The target was a CoA-binding domain-containing protein from Bacteroidota.

Target sequence: METSNDKKLTVVLGASPNPERYSNMAVNRLKAKGHPVVAIGKRAATIGDTPVITDHPSLEKVDTVTMYLNPLAQKEYYDYILQLQPRRIIFNPGAENEELEQIAREHNIQPVEACTLVMLSTGQF

Starting nanobody, numbered sequentially along the chain: QVQLVESGGGLVQAGGSLRLSCAASGFTFSEAIMAWFRRAPGKEREFVAAILVEIGSTFYTDSVKGRFTISRDHAKNTVSLQMNSLRPEDTAVYYCAAELLPIVDSIGMDYWGQGTRVTVSA

Predicted starting complex, target first:
Amino acid sequence: METSNDKKLTVVLGASPNPERYSNMAVNRLKAKGHPVVAIGKRAATIGDTPVITDHPSLEKVDTVTMYLNPLAQKEYYDYILQLQPRRIIFNPGAENEELEQIAREHNIQPVEACTLVMLSTGQF
Amino acid sequence: QVQLVESGGGLVQAGGSLRLSCAASGFTFSEAIMAWFRRAPGKEREFVAAILVEIGSTFYTDSVKGRFTISRDHAKNTVSLQMNSLRPEDTAVYYCAAELLPIVDSIGMDYWGQGTRVTVSA
């Protein structure tokens, strides 16, 4: 049984304080939908009341990693993502990465080529 | 005032095609996620297809991939759904919906059309 109120701990990789960036909008929309969010970016910042952090904390029961980094920038996160053991990785437009998608499948992490904003808007998240 | 007006529904035999259109007004078209949902008799409304209007990226539910194509026309502020290889299970009322990205606290599709009926006979 699935409900619209299931809370999915979500790590946003490539979070930005710039409100014109889709990753910024995603942090806000995830929070508005009631999902716990950890926002990771290149510089410490704040999106609303959500801190953007630069360190890579250990986290329990991560449901979703939503990827906003290009494939080259993703490479430094491979080990961290595997440590997180998310149920899935959403590769947003421009973030598609066949190498990481194959690694994810090998580690029982579902790769999803989608847009997190669209999934939230349409009830597919 | 935001308006979404669907057209193009009708009766078609299985294997046939229809093209739905959604004329949008009252907002900046490029700032929207536009989507089609459908409600079949006795079922809950379900997602069909969406487009991120600014960049043209498209998304589909699994059951329509390869058969349906969503597209946008910036000049006419119109989103279309080309439905090919139609099946009886595609029978539904189809709704156009929009979410406006600049609305910070949006929690789903902000606006809905009234729907257009599609009936696919065996």
């Amino acid at each position: 049984m699935e409900t619209s109120n299931d809370k999915k701990l979500t790590v946003v990789l490539g979070a930005s304080p710039n409100p014109e960036r889709y990753s910024n909008m995603a942090v806000n929309r995830l929070k508005a939908k009631g999902h716990p969010v950890v926002a990771i970016g290149k510089r410490a910042a704040t999106i609303g009341d959500t801190p953007v952090i630069t360190d890579h904390p250990s986290l329990e029961k991560v449901d979703t990693v939503t990827m906003y980094l290009n494939p080259l920038a993703q490479k430094e996160y491979y080990d961290y993502i595997l440590q997180l053991q998310p149920r899935r990785i959403i590769f947003n437009p421009g973030a598609e990465n066949e190498e990481l998608e194959q690694i994810a499948r090998e580690h029982n992490i579902q790769p999803v080529e989608a847009c997190t904003l669209v999934m939230l808007s349409t009830g597919q998240f | 005032q935001v308006q979404l007006v669907e057209s193009g529904g009708g009766l078609v035999q299985a294997g046939g095609s229809l093209r739905l259109s959604c004329a949008a007004s009252g907002f900046t078209f490029s700032e929207a996620i536009m989507a089609w949902f459908r409600r079949a008799p006795g079922k809950e409304r379900e997602f069909v297809a969406a487009i991120l209007v600014e960049i043209g990226s498209t998304f589909y539910t699994d059951s329509v991939k390869g058969r349906f194509t969503i597209s946008r026309d910036h000049a006419k502020n119109t989103v279309s759904l080309q439905m090919n290889s139609l099946r009886p299970e595609d029978t539904a009322v189809y709704y156009c919906a929009a979410e406006l990205l600049p609305i910070v606290d949006s929690i789903g599709m902000d606006y809905w059309g009234q729907g257009t009926r599609v009936t696919v006979s065996a």

All structures and binding effects described here were predicted by computer, and none was measured.

## Candidate 1: L52W

Binding to the target was examined for the L52W variant, and the prediction was a large loss relative to the parent sequence, here the starting nanobody. L52, in the binder's CDR2 loop, had rested against target Y22. With tryptophan, the binder could not be placed reliably. The bulky indole may not have fitted the space that leucine occupied, and L52 was kept.

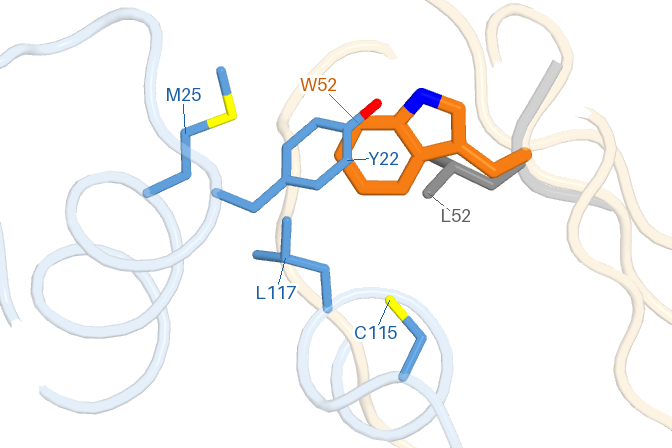
L52W overlaid on the parent's pose near target Y22, M25, C115 and L117, with the old side chain gray, the new one orange and target residues blue. Only one of the repeated predictions is pictured each time, with dashes for its possible hydrogen bonds; the text goes by what most predictions agree on, which may be fewer bonds.

## Candidate 2: L52Y

Swapping in L52Y gave a much weaker predicted binder. Leucine's contact with target Y22 again gave way to an uncertain pose. Two aromatic replacements had now fared alike, suggesting that a tyrosine on the target does not necessarily leave room for a ring on the binder. The parent sequence stood.

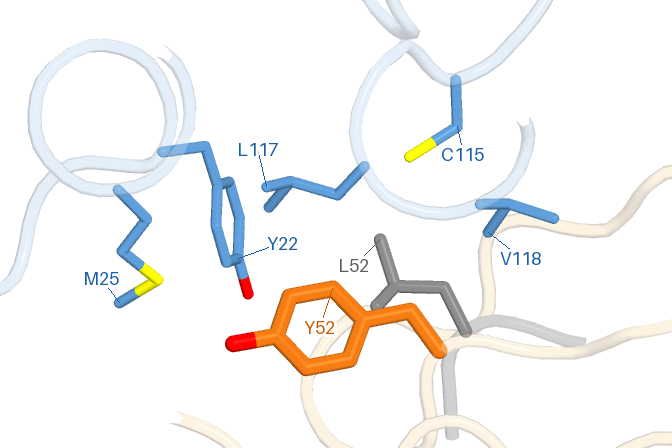
L52Y with target Y22, M25, C115, L117 and V118.

## Candidate 3: I107V and M109L

The binder was altered by I107V and M109L, both in CDR3, and its predicted grip tightened. I107 had lain against target A32 and made a backbone hydrogen bond to K33, whereas the smaller valine only grazed target R29. At position 109, leucine kept methionine's contact with target S121 and added T122.

Leucine is branched and less flexible than methionine, so it may have settled more neatly against this helix, although neither mutation was tested alone. The double mutant became the parent sequence.

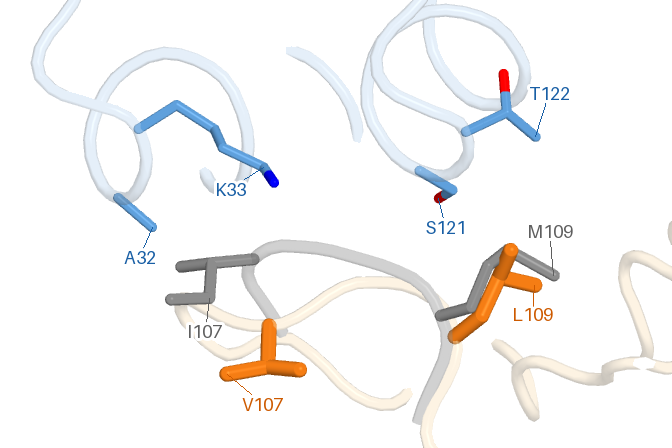
I107V and M109L with target A32, K33, S121 and T122.

## Candidate 4: P102R

For the P102R variant, computed binding showed a gain over the parent sequence. The CDR3 proline had touched target M25, while arginine found no consistent partner. Elsewhere, binder L100 gained a backbone hydrogen bond to target R29. Arginine's own contacts did not explain the gain, but removing proline's constraint on the backbone may have let the loop adjust. P102R was carried forward.

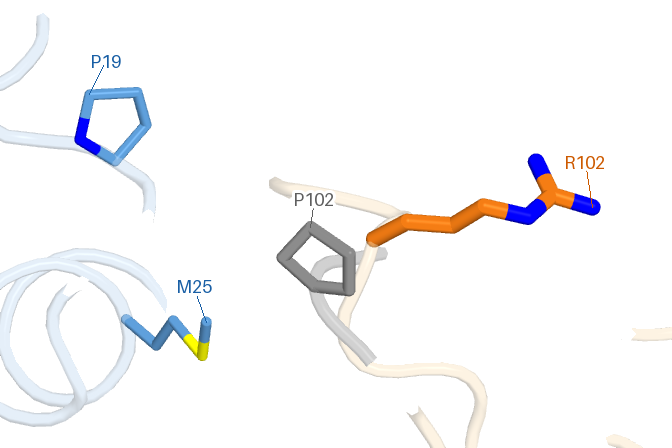
P102R with target P19 and M25.

## Candidate 5: L101R

With L101R swapped in, the nanobody was predicted to bind far more weakly. L101, in CDR3, had contacted target M25 and formed a backbone hydrogen bond to R29. Arginine lay against target Y22 and M25 but lacked that bond, and binder L100 lost its bond to R29 too. Binder F59 traded target C115 and V118 for Q124.

A long, charged side chain probably suited this partly nonpolar patch poorly, especially near the positive R29. The mutation was dropped.

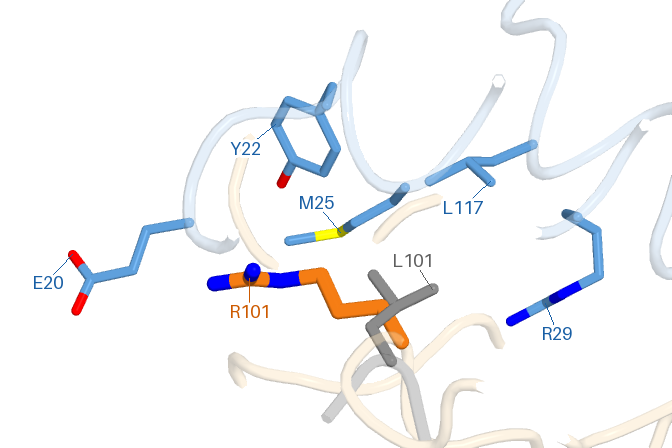
L101R with target E20, Y22, M25, R29 and L117.

## Candidate 6: L101W

The mutation L101W greatly loosened the binder's modelled grip. Leucine had engaged target M25 and R29, but the tryptophan variant had no dependable pose from which to read contacts. Taken with the arginine result, this suggested that the site favored leucine's size and shape as well as its nonpolar character. L101 stayed.

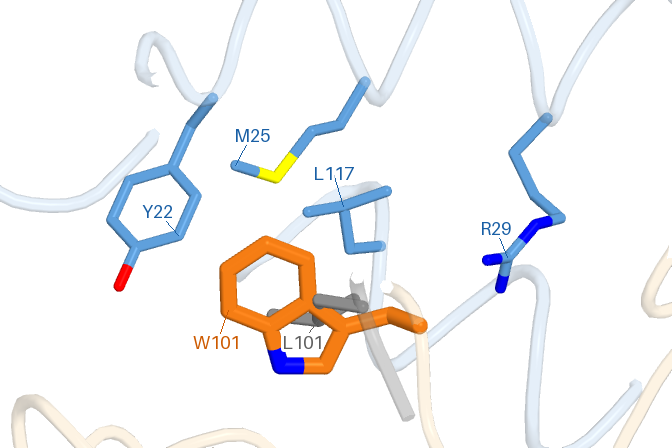
L101W with target Y22, M25, R29 and L117.

## Candidate 7: S57G

When S57G was examined, the result was a loss of predicted binding relative to the parent sequence. S57, in CDR2, had brushed target P93, and glycine made no lasting contact. So light a touch seemed an incomplete explanation, and glycine's extra backbone freedom may also have unsettled the loop. Serine was retained.

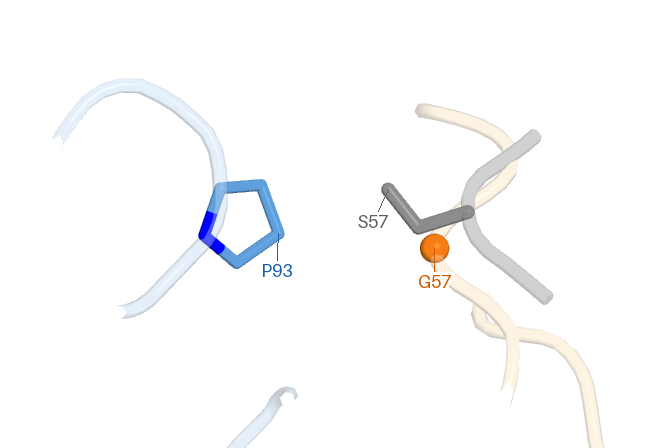
S57G with target P93.

## Candidate 8: S57D

Introducing S57D left a weaker binder in the prediction. Aspartate made fuller contact with target P93 than serine had, but proline offers a carboxylate neither a positive charge nor a hydrogen bond donor. The cost of partly shielding that charge from water may have outweighed the closer fit. The parent sequence was unchanged.

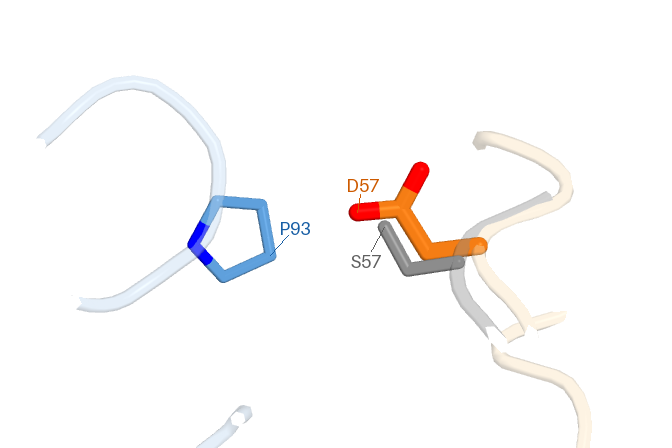
S57D with target P93.

## Candidate 9: L52D

The binder was altered by L52D, and its predicted hold loosened sharply. Where leucine had met target Y22, aspartate left the complex without a trustworthy arrangement. A small charged residue had now fared as poorly as two large rings, pointing to a preference for a medium-sized aliphatic side chain. L52 remained.

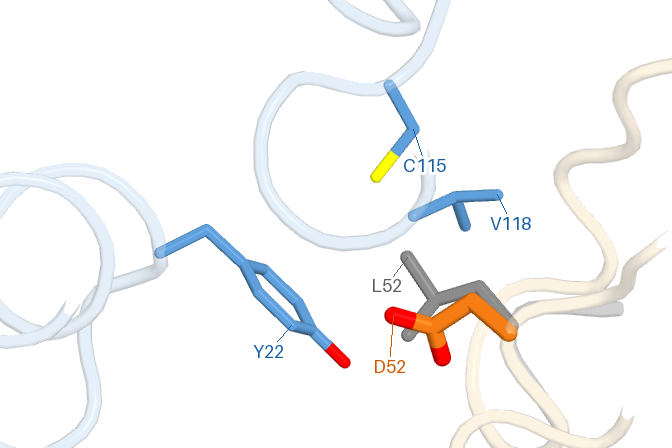
L52D with target Y22, C115 and V118.

## Candidate 10: E99D

Binding was computed for the E99D variant, and it improved on the parent sequence. In CDR3, aspartate preserved glutamate's salt bridge to target R29 and hydrogen bond to S121, and also fitted against S121. The loop's other contacts shifted: binder L100, L101 and I103 gave up backbone hydrogen bonds to R29, binder S106 gained one, and binder R102 reached target M25.

Aspartate carries the same charge on a side chain one carbon shorter, which may have seated the loop more favorably. E99D joined the parent sequence.

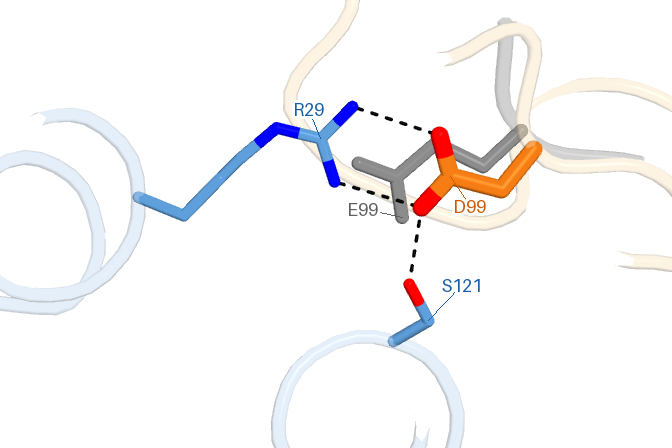
E99D with target R29 and S121.

## Candidate 11: A50V and S106Y

Swapping in A50V and S106Y produced a far weaker predicted binder. A50, in CDR2, had only skimmed target V118 and T122, whereas valine pressed against both. Y106 lost serine's backbone hydrogen bond to target R29 and scarcely reached that residue. Among other shifts, binder F37 lost target T122 and binder R102 lost target M25.

Crowding at position 50, disruption of CDR3, or both could have been responsible. Neither mutation was kept.

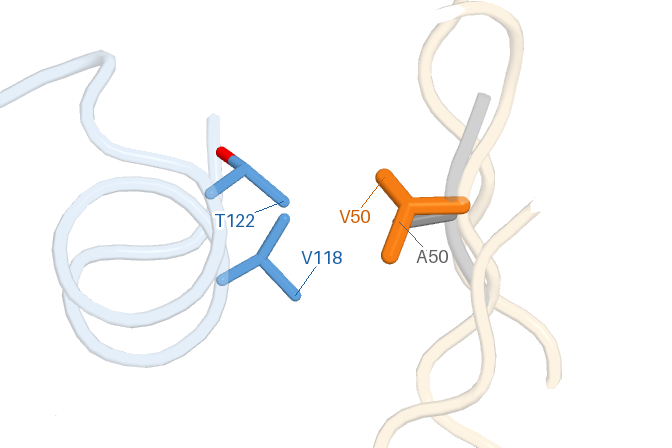
A50V with target V118 and T122.

## Candidate 12: S30G

The mutation S30G left the modelled grip about as it was. Neither serine nor glycine at this CDR1 position made a persistent contact with the target, which probably explained the indifference. The parent sequence kept S30.

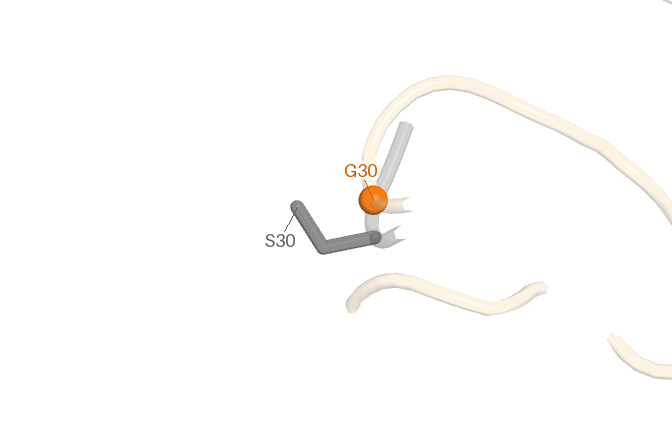
S30G, with no target residue near enough to be drawn.

## Candidate 13: S57D and D99S

The variant carrying S57D and D99S was examined, and predicted binding was roughly level with the parent sequence. D57 again sat more fully against target P93. S99 gave up the salt bridge but formed hydrogen bonds to target R29 and S121. Backbone bonds to R29 returned at binder L100 and I103 and disappeared at S106.

Because S57D alone had been unfavorable in an earlier parent, these rearrangements may have compensated for it, though D99S was not tested separately. The salt bridge appeared dispensable in this combination. The pair was not adopted.

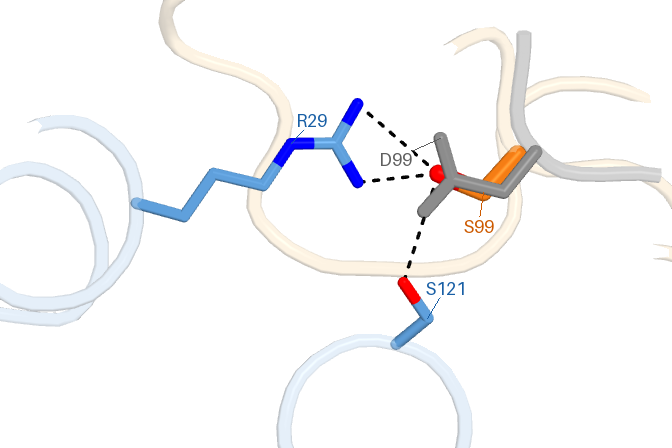
D99S with target R29 and S121.

## Candidate 14: R102K

With R102K swapped in, the nanobody was expected to bind much like the parent sequence. By this stage R102 formed a salt bridge with target E20 and lay against M25. Lysine did both, and binder I55 gained contact with target Y22. Either residue offers a positive charge on a long nonpolar stem, which plausibly made them interchangeable. Arginine stayed.

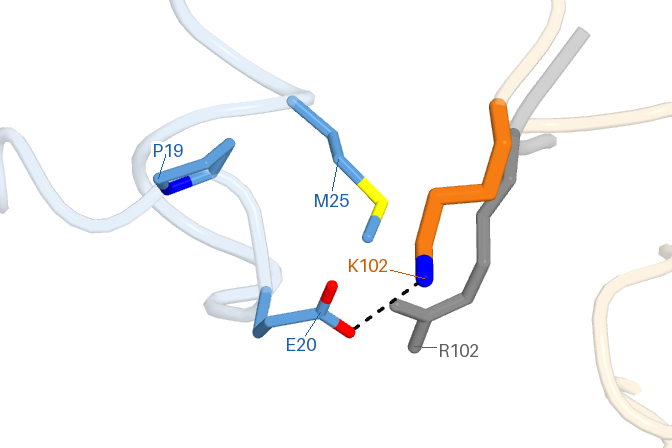
R102K with target P19, E20 and M25.

## Candidate 15: A50V

The binder was altered by A50V alone, and its computed grip loosened greatly. Valine again turned alanine's light touch on target V118 and T122 into fuller contact, and binder I33 gained contact with target S121.

This showed that A50V could cause a large predicted loss without S106Y. The added contacts did not themselves explain it, but valine's two extra methyl groups may have crowded the target helix. Alanine was kept.

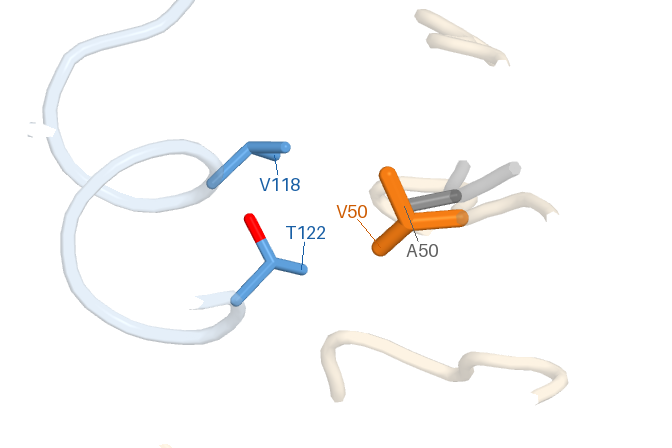
A50V with target V118 and T122.

## Candidate 16: D99E and V107I

For D99E with V107I, both returns to starting residues, the predicted result was a loss of binding relative to the parent sequence. E99 kept the salt bridge to target R29 and the hydrogen bond to S121 but lost the close fit against S121. I107 kept target A32 and regained its backbone bond to K33, while binder R102 left target M25.

The loss agreed with the earlier benefit of E99D, although a contribution from V107I could not be excluded. Both reversions were discarded.

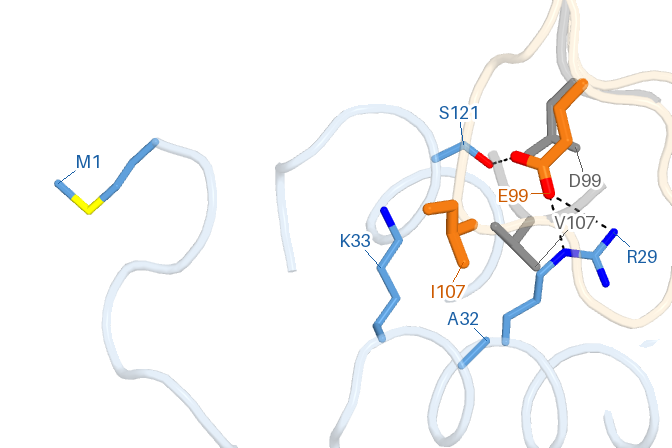
D99E and V107I with target M1, R29, A32, K33 and S121.

## Candidate 17: V107T

Substituting V107T left predicted binding about equal to that of the parent sequence. Threonine exchanged valine's contact with target A32 for a backbone hydrogen bond to K33, and binder S106 gained a hydrogen bond to target R29. Valine and threonine are similar in shape, and the polar gains may have balanced the lost packing. V107 was retained.

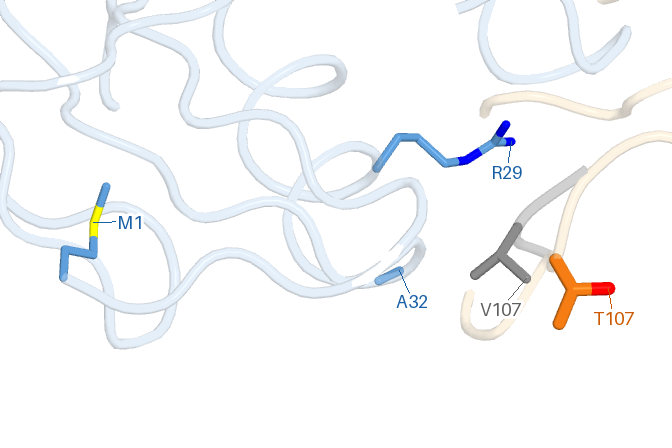
V107T with target M1, R29 and A32.

## Candidate 18: A50Y and R102Y

Together, A50Y and R102Y severely loosened the predicted grip. In the parent sequence, A50 had lightly met target V118 and T122, and R102 had engaged target E20 and M25. The double mutant could not be positioned with confidence. Tyrosine probably crowded a site where even valine was unfavorable, but losing the charge at 102 may also have mattered. Neither mutation was carried forward.

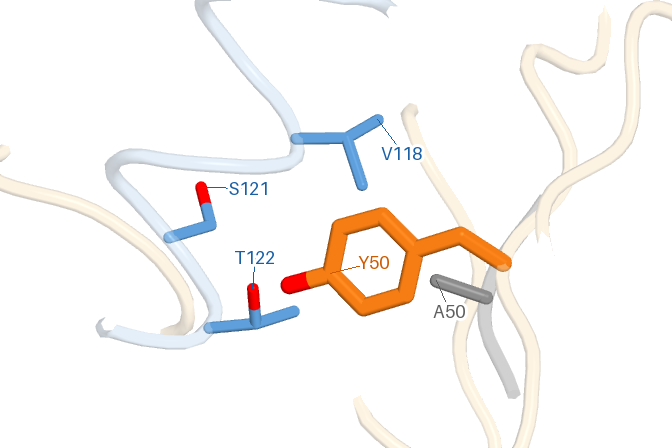
A50Y with target V118, S121 and T122.

## The resulting design

The best design overall was candidate 10, which carried E99D, P102R, I107V and M109L. It was predicted to bind far better than the starting nanobody, and its interface was modelled with confidence.

Final sequence: QVQLVESGGGLVQAGGSLRLSCAASGFTFSEAIMAWFRRAPGKEREFVAAILVEIGSTFYTDSVKGRFTISRDHAKNTVSLQMNSLRPEDTAVYYCAADLLRIVDSVGLDYWGQGTRVTVSA

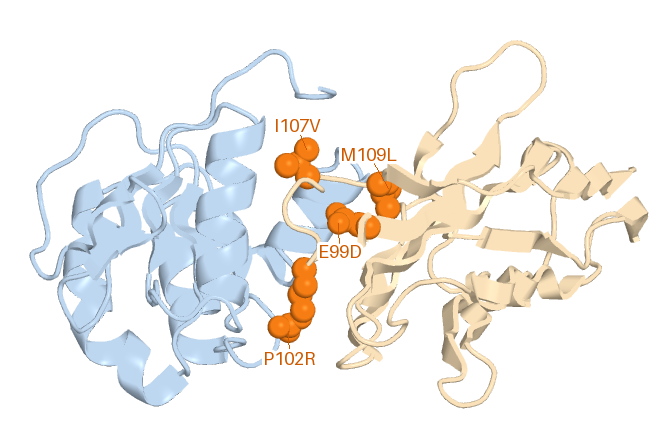
The whole final complex, with the target pale blue, the binder pale orange and side chains that differ from the start as orange spheres.

The predictions favored medium-sized nonpolar side chains against target Y22 and M25, supplied by binder L52 and L101. The target surface from A114 to Q124 was covered by binder I33, F37, F47 and F59, none of which was varied, and by L109, which arrived together with V107. Facing that same surface, position 50 fared best as a small alanine.

Among polar contacts, the predictions favored a short side chain at binder position 99 that could engage both target R29 and S121, with aspartate preferred to glutamate. Arginine and lysine served about equally at 102, near target E20 and M25, as did valine and threonine at 107. Serine was the preferred residue at 57, beside target P93.

The changes to avoid, on these predictions, were aromatic or charged replacements at binder positions 52 and 101, added bulk at 50, and glycine or aspartate as single mutations at 57.